# Substitutions in a minibinder against a bacterial DUF5615 domain-containing protein

The target is a DUF5615 domain-containing protein from bacteria: MKVQNLRFLTDENISPKVTFFLRQQGIDVLDAKEEMWQGKADKYLMEQSYLDNRFILTHDSDFGKLAIYEGQKYHGIVYLRLRNVKFHNVIKVLEKLLPIEFDSLSRTLIVVEDARIRIRQPSEEDSG

The starting minibinder is: NKELIKRREKILRRFLGEELFKKIKYEKIIKGNRVYLIFEKNGYIYKHSVDDDGWIEIEFRPAQ

Folding the sequences together gives this model.
Amino acid sequence: MKVQNLRFLTDENISPKVTFFLRQQGIDVLDAKEEMWQGKADKYLMEQSYLDNRFILTHDSDFGKLAIYEGQKYHGIVYLRLRNVKFHNVIKVLEKLLPIEFDSLSRTLIVVEDARIRIRQPSEEDSG
Amino acid sequence: NKELIKRREKILRRFLGEELFKKIKYEKIIKGNRVYLIFEKNGYIYKHSVDDDGWIEIEFRPAQ
């Protein structure tokens, strides 16, 4: 499957133009602002994304910290750690990310930089 | 050493899916204790490895 086959939750700090771009690619995107979730805690967004099997798309490093250091349940996180956060550059980066193929991406943290991504998955011990 | 390289390659193949490697031409490079799986897709070259913290790293650049 490809990254573009994932379902997303865009947090309140993701430009509506980015959400629109993803939907134009045929991607199922839930937008926290459209759900009137602005002001909700990050833990609430993670909980909703977990229950609905969505990857959180965010510019905020705090979701990864909740997942890794606090053990908050999550389905997946795409953390955009970009030098230029304007929507044109975000879309340009997403165009490179979306066609990436993988076998399985559950409980996965994806850290996206301008020319590389880093992916953390559950250890082999968890899968037994 | 050889066991670490084999383990890291297994991680990459599980992540990417074995079916992918039946369909594409790829290059394998071993450097130190790391293995790199490299292939081109959609005009970009993707270089996959596992770093010392156990994270999968994918570098990408335009194919010329």

All structures here are predicted, and every outcome comes from comparing computed interfaces rather than from measurement.

## R14→H/G17→M

In the starting design, the first parent, R14 in helix 1 forms a salt bridge with target E124, and loop residue G17 grazes target D103. The mutant scores below the parent.

H14 loses the bridge, and M17 only brushes target F102 and D103. Binder F15 also loses its backbone hydrogen bond to D103 and its packing against target L105, so either substitution may be unsettling this neighbour.

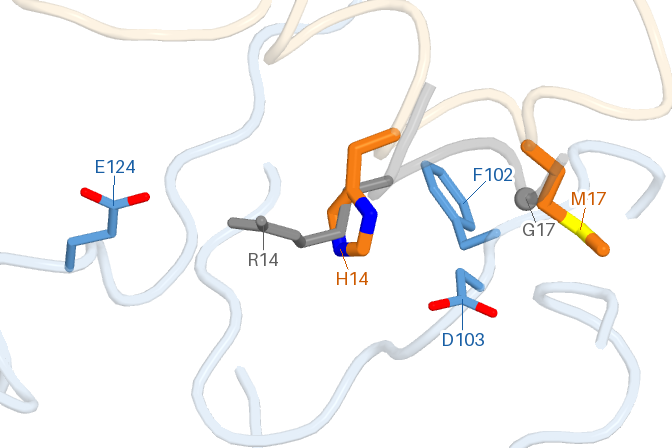
R14→H/G17→M near target F102, D103 and E124, with old side chains in gray, new ones in orange and target residues in blue. In every panel, a dashed line is a polar contact in that particular model; the discussion ignores those that don't recur across predictions.

## K41→H/E59→W

Binder K41, in strand 2, packs against target E101 and forms a salt bridge with it, close to the like charge of target K2. E59, in strand 4, skims target A115 and R116. Predicted affinity falls.

W59 rests on R116, but H41 finds no stable partner, and binder F15 and Y46 lose contacts. The added packing probably cannot repay those losses.

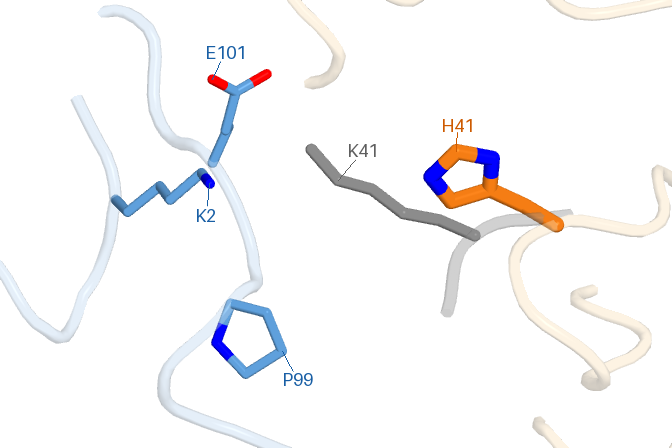
K41→H with target K2, P99 and E101.

## R14→H/D51→K

Both original residues form salt bridges, R14 with target E124 and D51, in strand 3, with target R118. The mutant ranks level with the parent, which is retained.

Both bridges disappear, but binder D53 now pairs with R118. A nearby acid taking over may explain why reversing the charge at 51 is tolerated here.

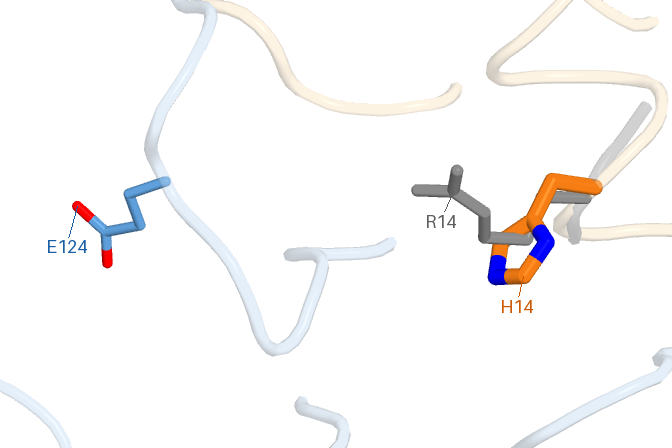
R14→H with target E124.

## L16→I

Binder L16, in helix 1, lightly touches target E101, F102 and D103. Its isoleucine counterpart underperforms in silico.

I16 remains at the fringe, while binder F15 stops packing against target L105, and binder K41 against E101. The effect may be indirect, since position 16's own contacts explain little.

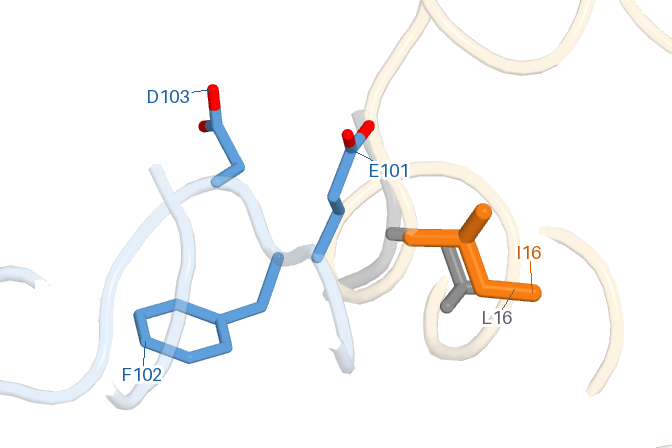
L16→I beside target E101, F102 and D103.

## E57→V

In binder strand 4, E57 lies against target R116 and forms a salt bridge with it. The mutant outperforms the starting design in silico and becomes the parent.

V57 only grazes target R116, I117 and R118, so new contacts do not explain the gain. Valine's branched side chain favors an extended backbone, and it may steady the strand where binder I56 and I58 hydrogen-bond to the target. An exposed salt bridge can be worth little, because water also satisfies both charges.

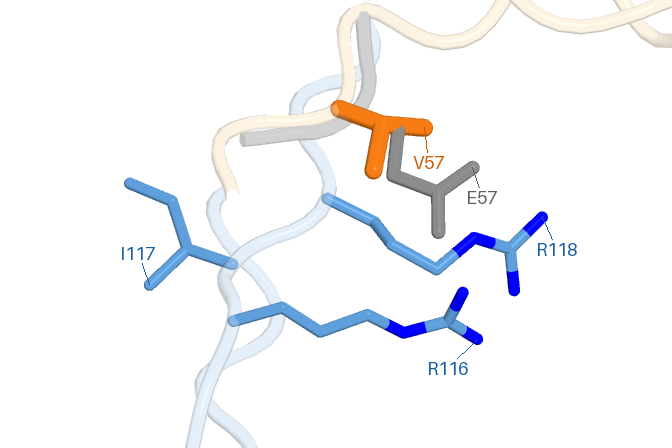
E57→V alongside target R116, I117 and R118.

## I58→Q

Binder I58, in strand 4, shares a backbone hydrogen bond with target I117 and packs against target I119. With glutamine, the design ranks worse.

The backbone bond survives, but the packing goes, as does binder Y46's hydrogen bond to target K96. A polar amide is probably a poor match for this nonpolar patch.

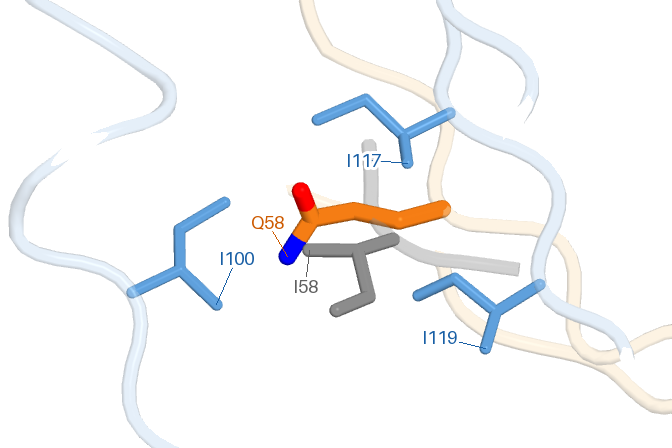
I58→Q with target I100, I117 and I119.

## W55→F

W55, in binder strand 4, spreads across target L109, V111, R118, I119 and R120. The substitution lowers predicted affinity.

F55 keeps the last three contacts but no longer reaches L109 or V111. Being aromatic seems insufficient: tryptophan's two fused rings cover hydrophobic surface that a single ring cannot span.

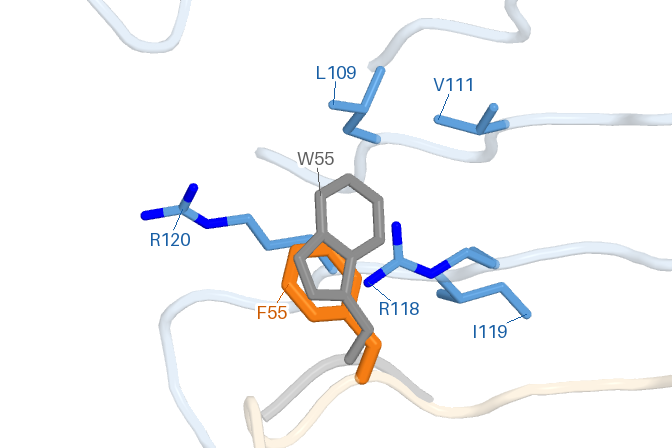
W55→F against target L109, V111, R118, I119 and R120.

## L16→V

Valine replaces binder L16, which sits at the edge of target E101, F102 and D103. Predicted affinity is essentially unchanged, and leucine stays.

V16 brushes E101 and F102, and binder K41 loses its packing on E101. Unlike isoleucine, valine leaves binder F15 against target L105, which may account for the difference between these similar residues.

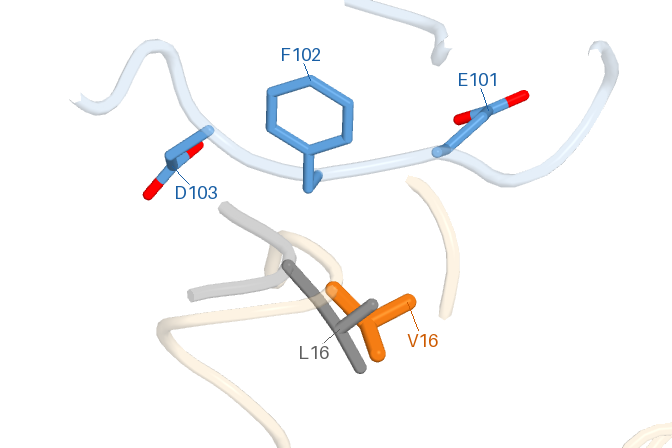
L16→V beside target E101, F102 and D103.

## G17→K/I56→P

Binder G17 makes only glancing contact with target D103, whereas I56, in strand 4, holds target I119 through both packing and a backbone hydrogen bond. This mutant scores far below the parent.

The prediction cannot place the binder reliably, so there are no contacts to interpret. Proline lacks the amide hydrogen used in strand pairing and is the likelier cause, although replacing a flexible loop glycine could also contribute.

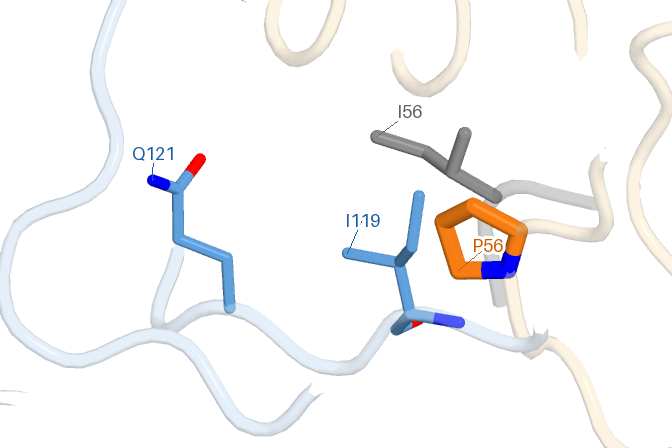
I56→P with target I119 and Q121.

## L16→Y/F60→P

Binder L16 has only light contacts. F60, in strand 4, packs against target K96, A115, R116 and I117, and shares a backbone hydrogen bond with A115. Predicted affinity rises, and both substitutions join V57 in the new parent.

Y16 packs against target E101, while P60 keeps only K96. Binder I58 gains packing on target I100, though both it and I56 stop packing on target I119. The strand may settle into a better fit, but neither substitution can be credited alone. Proline is plausibly easier to accommodate at the end of the paired stretch than within it.

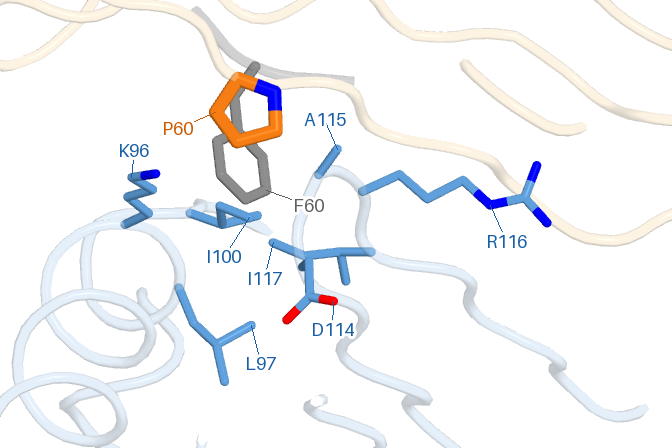
F60→P among target K96, L97, I100, D114, A115, R116 and I117.

## Y44→S/I56→M

Y44, in binder strand 3, leans on target K96, and I56 now contributes just its backbone bond to target I119. The pair ranks far worse than the parent.

M56 adds packing against target F102 and I119, but S44 has no lasting contact. Binder Y16 also loses its packing on target E101, and binder Y46 its bond to K96. Removing the tyrosine ring may loosen this whole side of the interface.

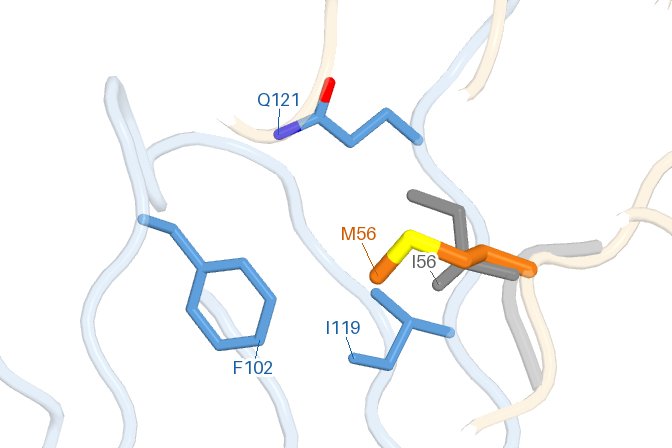
I56→M with target F102, I119 and Q121.

## R14→K/K41→H

In this parent, R14 merely skims target D103, P122 and E124. Binder K41 packs against target P99 and E101, pairing with the latter's charge near target K2. The mutant scores about the same and is not carried forward.

K14 grazes D103, and binder Y44 loses its packing on target K96. H41 lies against target P99, I100 and E101 and hydrogen-bonds to the E101 backbone. These contacts, absent in the earlier histidine mutant, may compensate for the salt bridge.

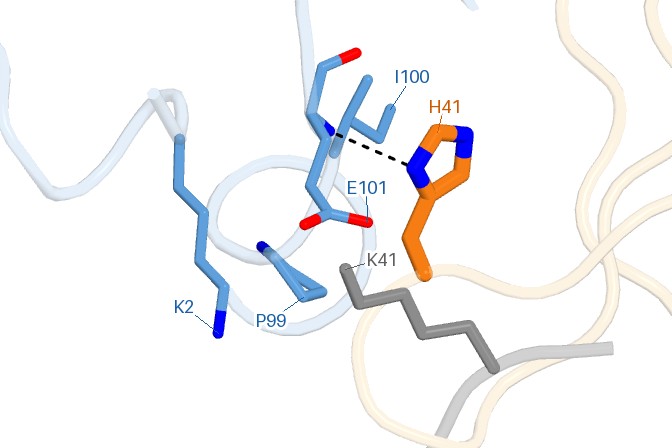
K41→H among target K2, P99, I100 and E101.

## Y46→Q

Binder Y46, in strand 3, hydrogen-bonds to the backbone of target K96 and packs against target I100. Predicted affinity falls sharply.

Q46 maintains neither interaction, and binder Y16 loses its packing on target E101. In this parent, the shorter, more flexible glutamine apparently cannot stand in for a ring that supplies both reach and nonpolar surface.

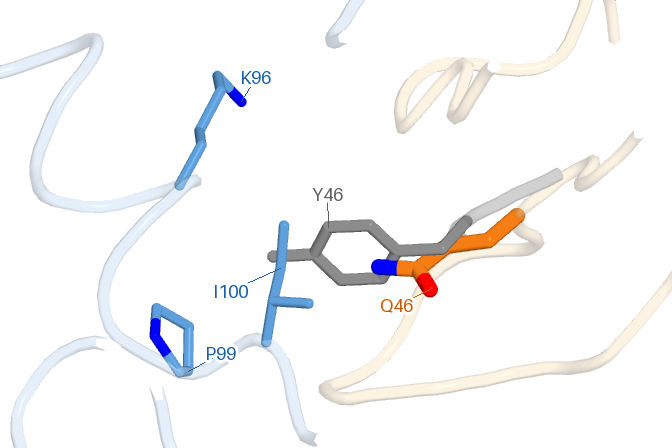
Y46→Q near target K96, P99 and I100.

## L20→V/I56→M

L20, in binder helix 2, rests against target E101, while I56 pairs with the backbone of target I119. Together the substitutions underperform in silico.

M56 keeps the hydrogen bond and adds packing on I119, but V20 falls out of contact. Valine may be too short here, though methionine, never tested alone, could carry a cost of its own.

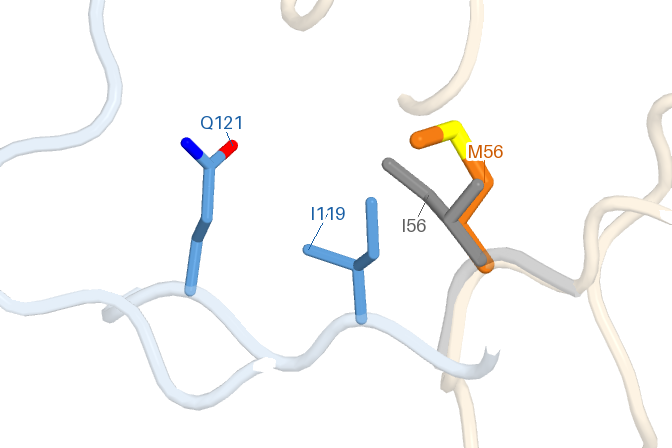
I56→M beside target I119 and Q121.

## K41→A/Y44→R

Binder K41 engages target P99 and E101, and Y44 covers target K96. The resulting design scores far below the parent.

A41 loses both packing and salt bridge, while R44 trades the K96 contact for a hydrogen bond to the backbone of target E95. One bond probably cannot replace so much. Both mutants lacking Y44 fare very poorly, which suggests the ring matters, although neither isolates it.

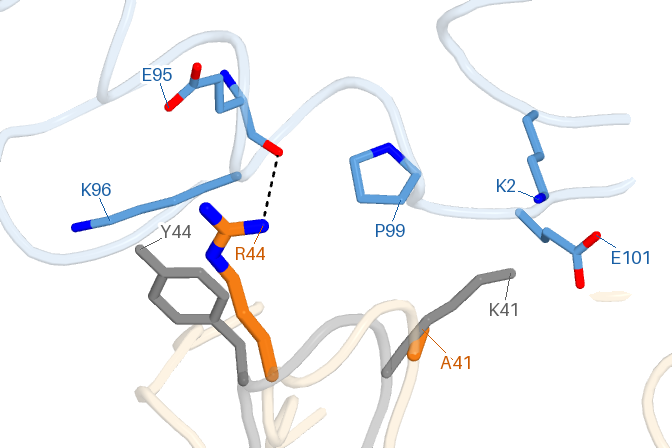
K41→A/Y44→R with target K2, E95, K96, P99 and E101.

## R14→H/V57→D

Binder R14 has only faint contacts around target D103 and E124, and V57 now packs against target R116. The mutant ranks worse.

H14 brushes D103, and D57 forms a salt bridge with R116. Since H14 was tolerated alongside K51, aspartate is the likelier cause. It is a poor strand former, consistent with the idea that position 57 benefits more from strand stability than from charge pairing.

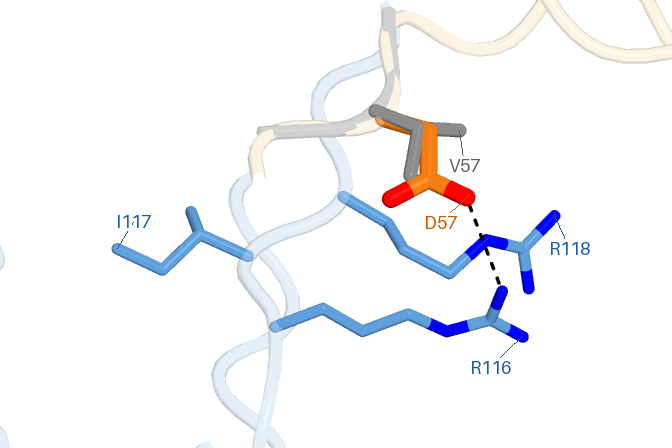
V57→D alongside target R116, I117 and R118.

## Y16→M/Y46→Q

Binder Y16 lies against target E101, while Y46 bonds to the backbone of target K96 and packs against target I100. This combination outperforms the parent in silico and replaces it.

M16 only grazes target F102 and D103, and Q46 scarcely reaches I100, but binder loop residue N42 gains a hydrogen bond to the backbone of target P99. Y46→Q alone scored far below the same parent, so M16 makes the difference when Q46 is present. Removing both rings may let the binder reseat, though the contacts do not fully explain the reversal.

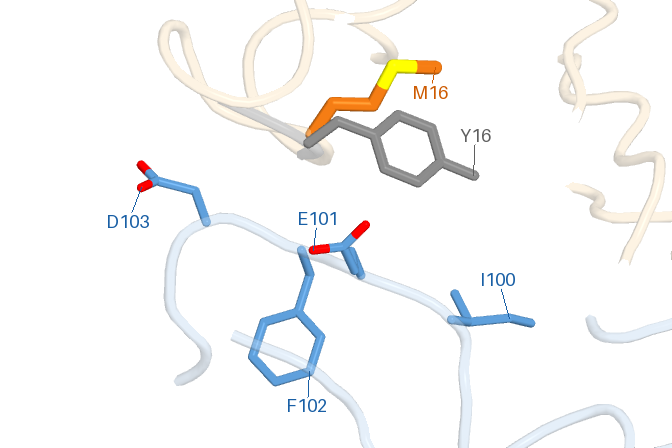
Y16→M near target I100, E101, F102 and D103.

## V57→I

Binder V57 rests on target R116, and isoleucine extends it by one carbon. Predicted affinity holds steady, so valine remains.

I57 packs against both R116 and target R118, while binder D51 loses its salt bridge to R118. The gain and loss may cancel, with either branched residue suiting the strand.

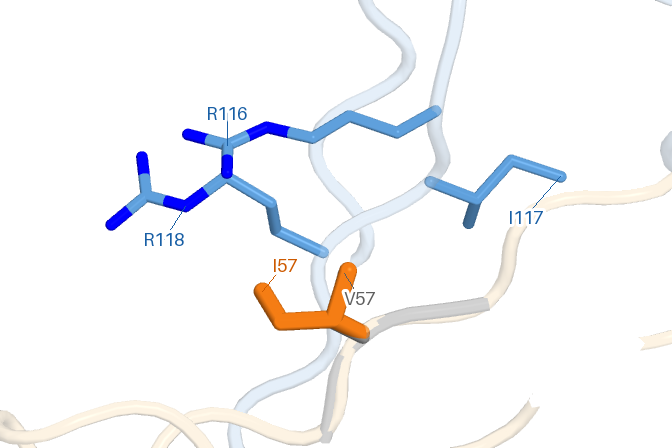
V57→I alongside target R116, I117 and R118.

## The final design and what the target favors

The best design is the Y16→M/Y46→Q mutant. It differs from the start by L16→M/Y46→Q/E57→V/F60→P and ranks far better, with a confidently predicted interface.

Its sequence is: NKELIKRREKILRRFMGEELFKKIKYEKIIKGNRVYLIFEKNGYIQKHSVDDDGWIVIEPRPAQ

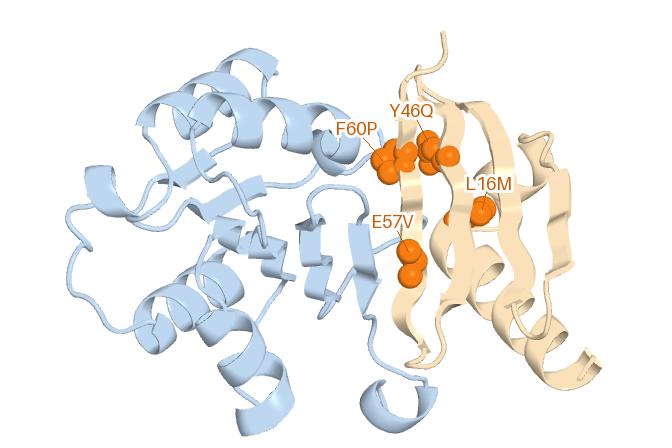
The final complex, with the target in pale blue, the binder in pale orange and side chains that differ from the start as orange spheres.

The predictions favor a binder strand that pairs with the target's, through backbone hydrogen bonds from binder I56 and I58 to target I119 and I117. Along it they prefer tryptophan at 55 to reach target L109 and V111, a branched nonpolar residue at 57, and hydrophobic isoleucine at 58. Avoid a smaller ring at 55, an acid at 57 despite the nearby arginine, glutamine at 58 and probably proline at 56, although proline is accommodated at 60.

Around that strand, the favored design keeps aromatic F15 against target F102, L105 and I119, and Y44 against target K96 and P99. Binder L20, K41 and N42 meet target E101 with packing, charge and hydrogen bonding. Mutants that include much smaller residues at 41 or 44, or valine at 20, rank worse, whereas the salt bridges from binder R14 and D51 appear replaceable. Binder positions 16 and 46 are best chosen together, since the predictions favor glutamine at 46 with methionine at 16 and strongly disfavor it with tyrosine there.